Q: The target is a DUF5615 domain-containing protein, with this sequence: MPHKFIAYRAVDSELIAAMRSNQHEVYYATELDADTSEEALCQKANGERYILLTGDKAFAQELYENQRIQFGLMLVDVREENVHARAKVVLDAIDENQDQLIGNFATVTKQSVRLKVIQGA

The starting binder is a nanobody (VHH): EVQLVESGGGLVQPGGSLTLSCAASGSTSSIGTMAWYRQAPGKKRELVAGIASSGRTSYMDSVKGRFTISRDNAKNSVYLQMNSLRAEDTAVYYCAARLYYNPTVRYWGQGTLVTVSS

Modelled complex:
């Protein structure tokens, strides 16, 4: 089932390409886009029902703890040097957990996915 | 078609342990992910743990560290080791299997009751 994602902070371009090839809508925000603030990305994610996807652990924790993301949050924490292998892990995790991505903070590692309920979601 | 049969439910005291088993039969080569769900009275069915054919697991935070999902691909079986059981774990536990090609198609077992009570 396709999902909608906003990719921001430490997300591989190969992952984005692989997600798009698997029918997911991905809005790719870069750290260099000075016209798109973090607040605007969070508002877009919540208002337009995008899952926020990040590879930045500290950022993901801050978003979760401060309830800045309400629809869905995914942290990619895959310790794999090969970029295509990392993308496969994430795509498999999305497929394996597709009905659990909305309303949860998912932390994806190579071996496991941890799911935490987003409060107020 | 896939058929799923659970076993291992029962009555256990708080702090106790149980192992649930689920055997799949039929078109088992199409199975991608196997999982355990649970449903307590008056609550919606919720994921407990899942395991892909690769062995990658998923856990709800509430059971992580207490429950362990495992899979024996040769026997087409999935297991849930439940330790440190609590009253809030009381529920009917369902085995589920999802097809590799079509993730919206899911098969369910009939369920097995786990009661945690002193």
């Amino acid at each position: 089932m396709p999902h909608k994602f906003i990719a921001y902070r430490a997300v591989d371009s190969e992952l984005i390409a692989a997600m798009r090839s698997n029918q997911h809508e991905v809005y790719y925000a870069t750290e260099l886009d000075a016209d798109t603030s973090e607040e605007a990305l969070c508002q877009k994610a919540n208002g337009e029902r995008y899952i926020l996807l990040t590879g930045d652990k500290a950022f993901a924790q801050e978003l979760y703890e401060n309830q800045r993301i309400q629809f869905g949050l995914m942290l990619v924490d895959v310790r794999e040097e090969n970029v295509h292998a990392r993308a496969k892990v994430v795509l498999d995790a999305i497929d394996e957990n597709q009905d659990q991505l909305i309303g949860n903070f998912a932390t994806v590692t190579k071996q496991s996915v941890r799911l935490k309920v987003i409060q107020g979601a | 078609e896939v058929q799923l049969v659970e076993s291992g439910g029962g009555l256990v005291q708080p702090g106790g342990s149980l192992t649930l088993s689920c055997a799949a039969s039929g078109s088992t080569s199409s199975i991608g992910t196997m999982a355990w769900y649970r449903q307590a009275p008056g609550k919606k069915r919720e994921l407990v743990a899942g395991i892909a054919s690769s062995g990658r697991t998923s856990y709800m935070d509430s059971v992580k560290g207490r429950f362990t999902i495992s899979r024996d691909n040769a026997k087409n079986s999935v297991y849930l080791q439940m330790n440190s059981l609590r009253a809030e774990d009381t529920a009917v536990y369902y085995c589920a299997a999802r097809l590799y090609y079509n993730p919206t198609v899911r098969y369910w077992g009939q369920g097995t009751l786990v009661t945690v009570s002193s």

Where do they meet?

A: Every structure and binding outcome here is a computed prediction, not a measurement. With each chain numbered sequentially, the target site covers a helix bearing D92, D95, E96 and N97, a loop from Q98 to Q100, and a second loop leading through K110 and Q111 into a strand from S112 to V117.

The binder's T57 and Y59 in CDR2, with framework D61, pair backbone to backbone with target Q111, V113 and L115. CDR2 also meets the acidic helix, while CDR3 reaches the helix's end and the loop after it. Each trial is compared with the parent, the best design so far.

Q: Is R98->H, in the binder's CDR3, a favourable swap?

A: No, it is predicted to be very unfavourable. R98 hydrogen-bonds to the backbone of target D95 and E96, which the shorter histidine may not reach. The variant has no reliable pose, and the starting design remains the parent.

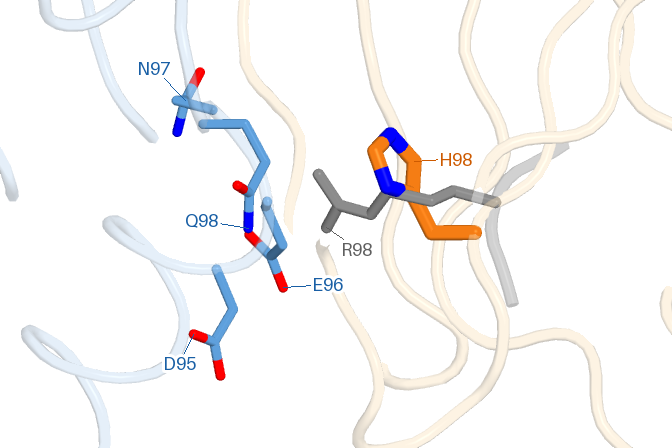
R98->H is shown with the old side chain in gray, the new one in orange and target D95, E96, N97 and Q98 in blue. Each close-up shows one of several predicted models, with close polar atoms joined by dashes; the text follows the consensus of the predictions, so the two can differ.

Q: How does R56->Y, in CDR2, change binding?

A: It sharply erodes predicted binding, so the parent stays. R56 forms salt bridges with target D92 and E96, hydrogen-bonds to the K110 backbone and rests against Q111. Tyrosine's placement is uncertain, but a neutral ring cannot replace those charge pairs.

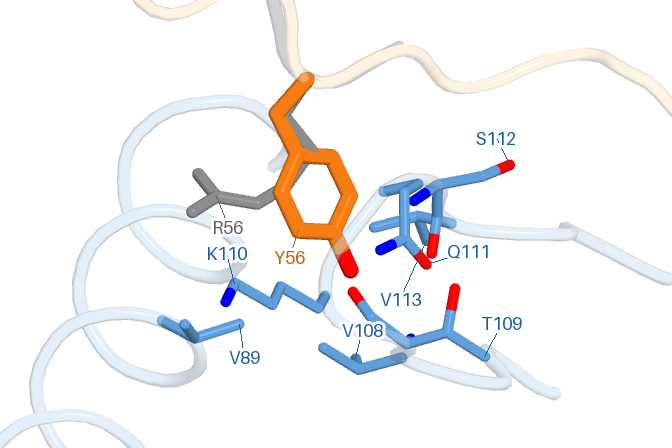
R56->Y is laid onto the parent's pose, near target V89, K110 and Q111.

Q: Briefly: A52->K, also in CDR2, and binding?

A: It impairs modelled binding severely and is dropped. The small A52 sits against target E96. Lysine might seem a natural partner for glutamate, but there may be too little room; without a dependable pose, that is only an inference.

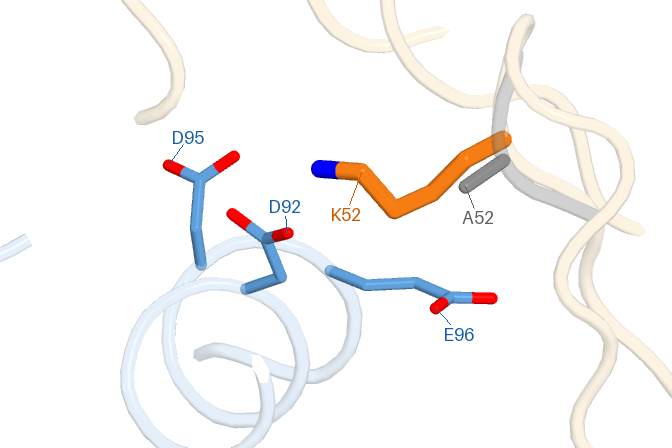
A52->K appears beside target D92, D95 and E96.

Q: Would R56->L be a favourable change to the binder?

A: No, the prediction is strongly unfavourable, and the parent stands. Leucine has neither the charge to pair with target D92 and E96 nor a side-chain donor for the K110 backbone. What it touches instead is unresolved.

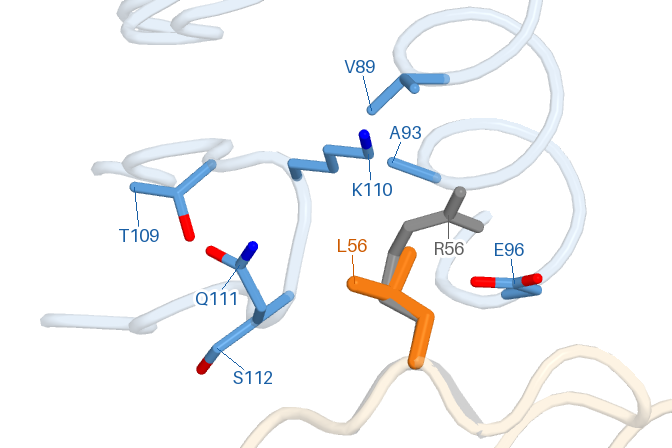
R56->L is overlaid on the parent's pose, with target V89, A93, E96 and K110.

Q: What does the binder swap R98->N do?

A: It greatly erodes expected binding, so arginine stays. Asparagine can donate hydrogen bonds, but probably falls short of the target backbone at D95 and E96. No trustworthy pose is available to check this.

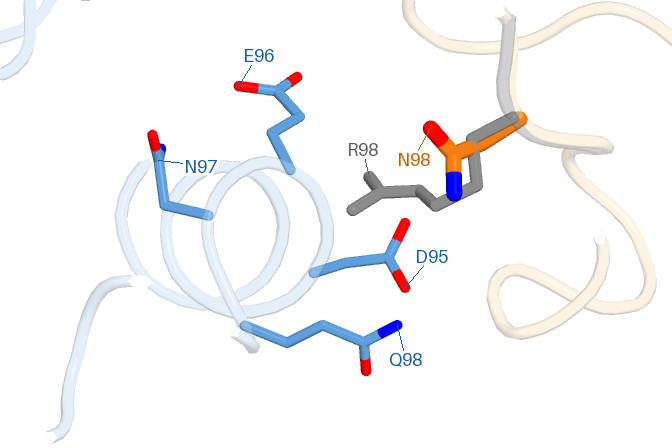
R98->N is placed on the parent's pose, alongside target D95 through Q98.

Q: And R56->Q in the binder?

A: It impairs predicted binding heavily and is set aside. Glutamine retains hydrogen-bond donors, yet gives up arginine's reach and its charge pairing with target D92 and E96. Polarity alone seems insufficient, although this complex is also poorly defined.

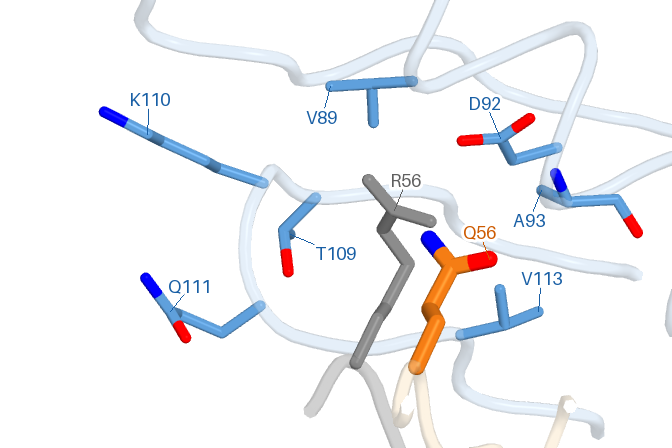
R56->Q is shown among target residues including D92, K110 and Q111.

Q: Could you say whether T104->H, in CDR3, is favourable?

A: It is predicted to be neutral, neither helpful nor harmful. T104 has no consistent target contact, whereas histidine leans on target M1. Touching the chain's tip apparently adds little, and the parent is unchanged.

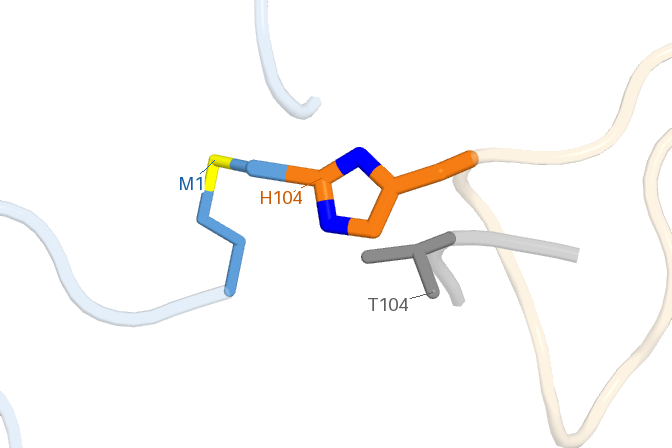
T104->H appears with target M1.

Q: How does S54->R, in CDR2, affect binding?

A: It erodes computed binding badly, so serine stays. S54 only grazes target E96, and the arginine variant cannot be placed with confidence. As at binder position 52, bulk may outweigh any benefit of a positive charge near the helix.

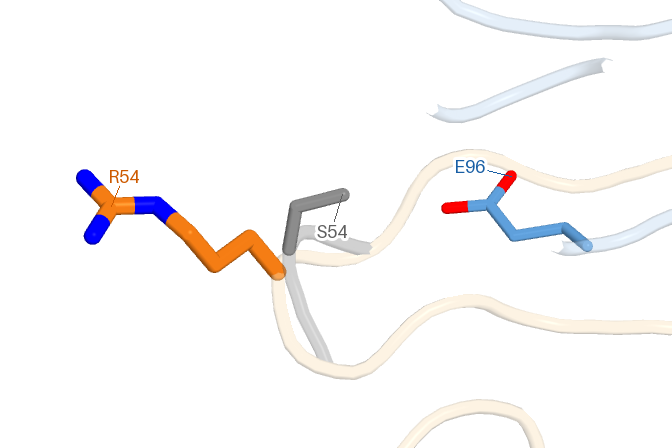
S54->R is superimposed on the parent's pose, beside target E96.

Q: Briefly: the binder's R56->I?

A: It impairs predicted binding and is not kept. Isoleucine cannot reproduce arginine's salt bridges to target D92 and E96 or its hydrogen bond to K110. The drop is smaller than for the earlier swaps here, but the uncertain pose does not show why.

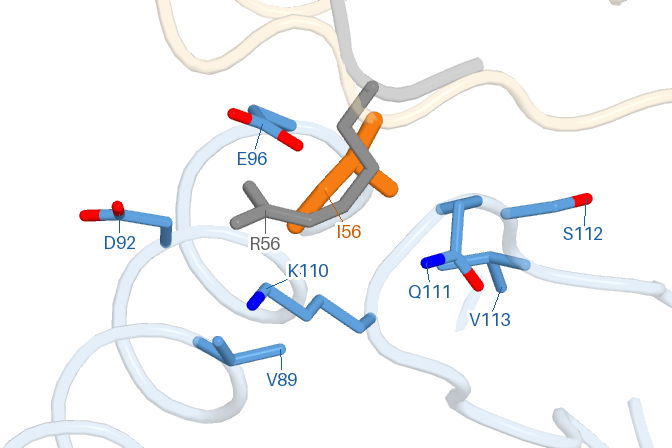
R56->I is laid onto the parent's pose, near target D92, E96, K110 and Q111.

Q: Is G32->S, in CDR1, favourable for binding?

A: Yes, it is predicted to be favourable, and this design becomes the parent. Neither residue makes steady contact with the target, but the neighbouring binder residue T33 now settles against target E96. Serine is less flexible than glycine, so it may help by steadying the loop.

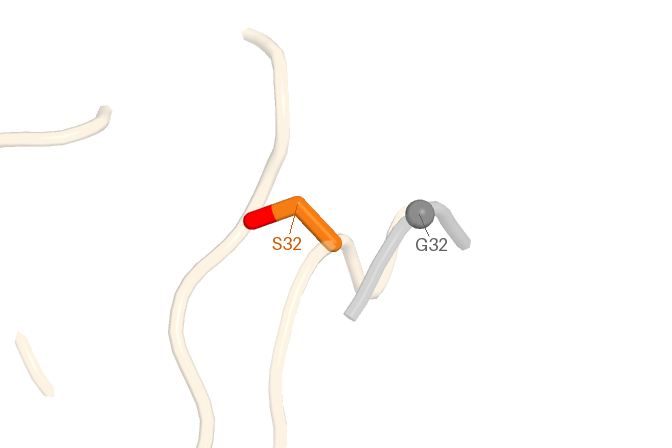
G32->S is shown with no target residue close enough to draw.

Q: On this parent, how does R98->Y change binding?

A: It erodes modelled binding steeply and is discarded. In this parent, R98 lies against target Q98 and forms a salt bridge with D99. Tyrosine gives no reliable pose; it presumably lacks the long, flexible, charged side chain that suits this spot.

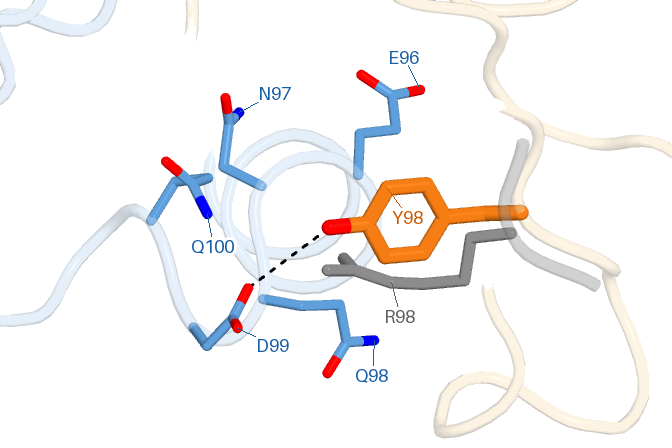
R98->Y appears with target E96 through Q100.

Q: What about T33->V, in CDR1?

A: It improves predicted binding and joins G32->S in the parent. Valine rests on target E96 as threonine does, while binder R56 trades packing against target E96 for packing against S112. Replacing a hydroxyl with a methyl preserves the branched shape and may better suit the carbon portion of the glutamate.

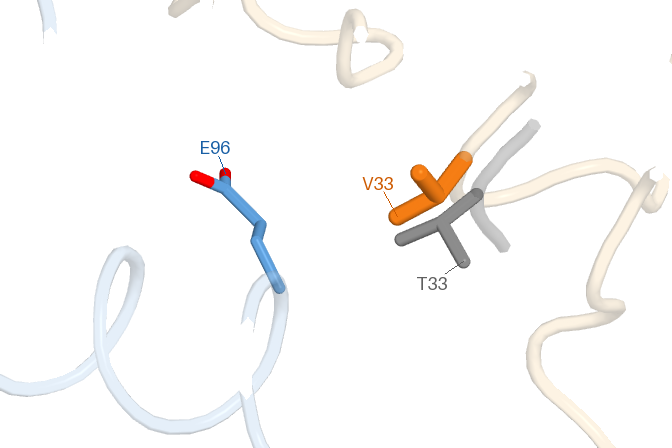
T33->V is shown next to target E96.

Q: Is S54->N a favourable swap in the binder?

A: No, it is computed to be unfavourable, and the parent holds. By now S54 hydrogen-bonds to target E96, whereas asparagine merely brushes D92 and E96. Binder R56 also loses its contact with target S112. The compact hydroxyl seems to fit where larger side chains do not.

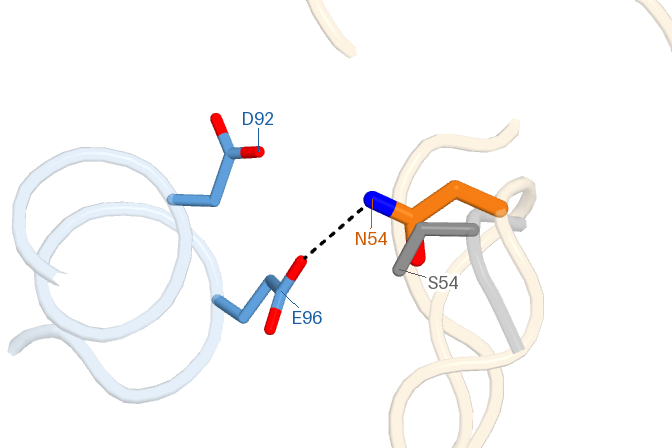
S54->N appears with target D92 and E96.

Q: What does R106->L, in CDR3, do to binding?

A: It leaves predicted binding about as is, so the parent keeps arginine. The salt bridge to target D99 gives way to a glancing leucine contact. However, binder R98 gains a salt bridge to D99 and a hydrogen bond to the target's E96 backbone, which may compensate.

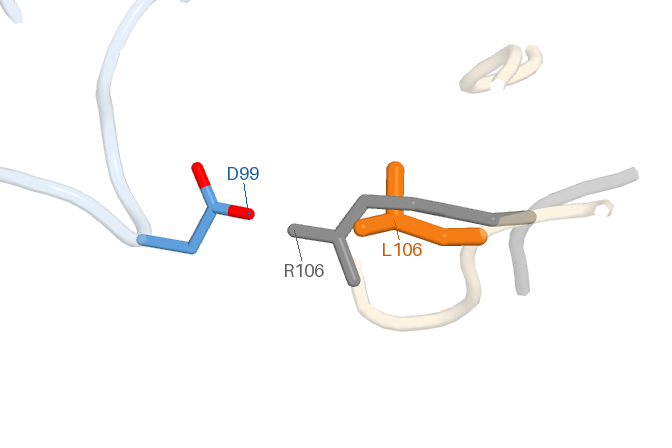
R106->L is shown beside target D99.

Q: Briefly: S58->T, in CDR2, and binding?

A: It improves expected binding and is carried into the parent. Threonine keeps serine's hydrogen bond to target N97 and adds packing against N97, V113 and L115. Its extra methyl plausibly fills a small space between helix and strand. Elsewhere, binder R98 gains a hydrogen bond to the target's E96 backbone, and binder P103 comes to rest on target Q98.

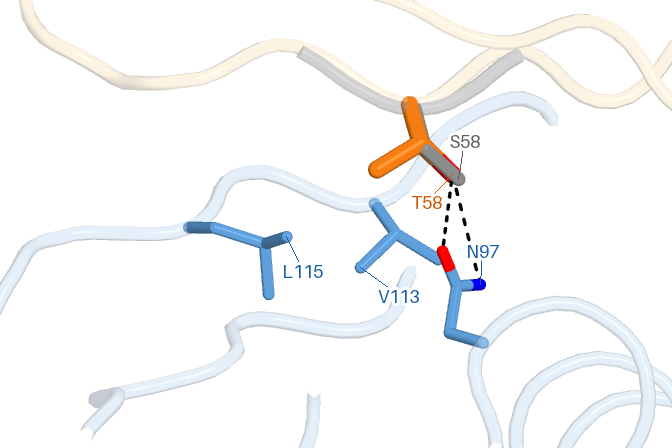
S58->T appears with target N97, V113 and L115.

Q: Is T58->F, at that same position, favourable?

A: No, it is predicted to be highly unfavourable, so threonine stays. Phenylalanine still contacts target N97, V113 and L115, but the hydrogen bond to N97 disappears, as does binder P103's contact with target Q98. The missing hydroxyl, the ring's bulk or both could be responsible.

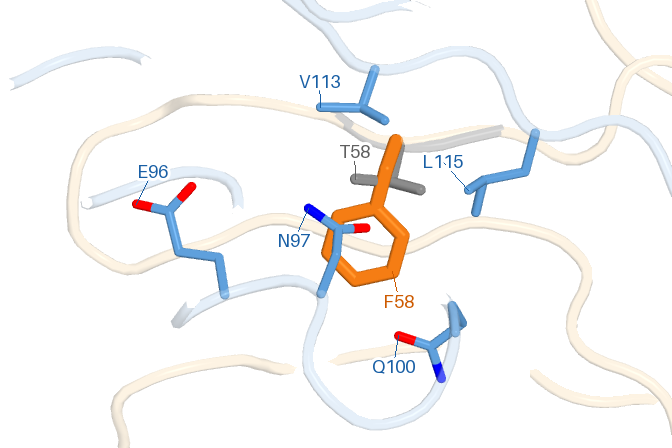
T58->F is shown among target E96, N97, Q100, V113 and L115.

Q: Which design comes out best overall?

A: The one carrying G32->S/T33->V/S58->T, which has a confidently modelled interface and is predicted to bind far better than the start: EVQLVESGGGLVQPGGSLTLSCAASGSTSSISVMAWYRQAPGKKRELVAGIASSGRTTYMDSVKGRFTISRDNAKNSVYLQMNSLRAEDTAVYYCAARLYYNPTVRYWGQGTLVTVSS

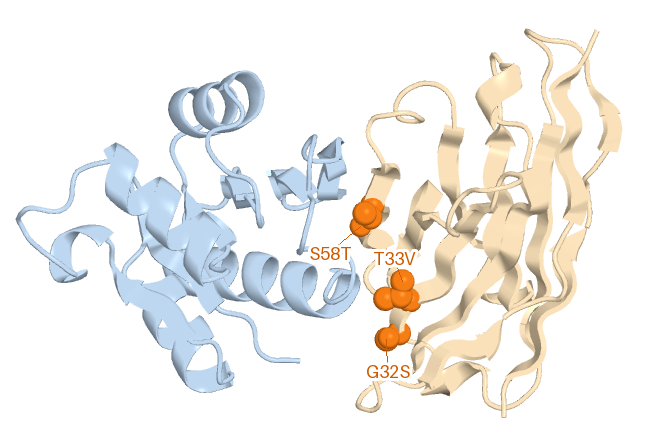
The whole final complex is shown with the target in pale blue, the binder in pale orange and the side chains that differ from the start as orange spheres.

Q: What does this target want from a binder?

A: The predictions favour a binder that pairs its backbone with the target's strand through T57, Y59 and D61, with D61 also forming a salt bridge to target R114. They favour arginine at binder position 56, reaching target E96 and the K110 backbone, and at 98, near the end of the helix. Binder R106 appears more replaceable, and histidine at 104 brings no clear gain.

Around target E96, they favour compact binder residues: valine at 33, alanine at 52 and a hydrogen-bonding serine at 54, with serine at 32 perhaps supporting the loop. At binder position 58, threonine supplies both a hydroxyl for target N97 and modest packing against V113 and L115. They argue against replacing R56 or R98, putting long basic side chains at 52 or 54 simply because the helix is acidic, enlarging 54 even to asparagine, or placing a bulky ring at 58.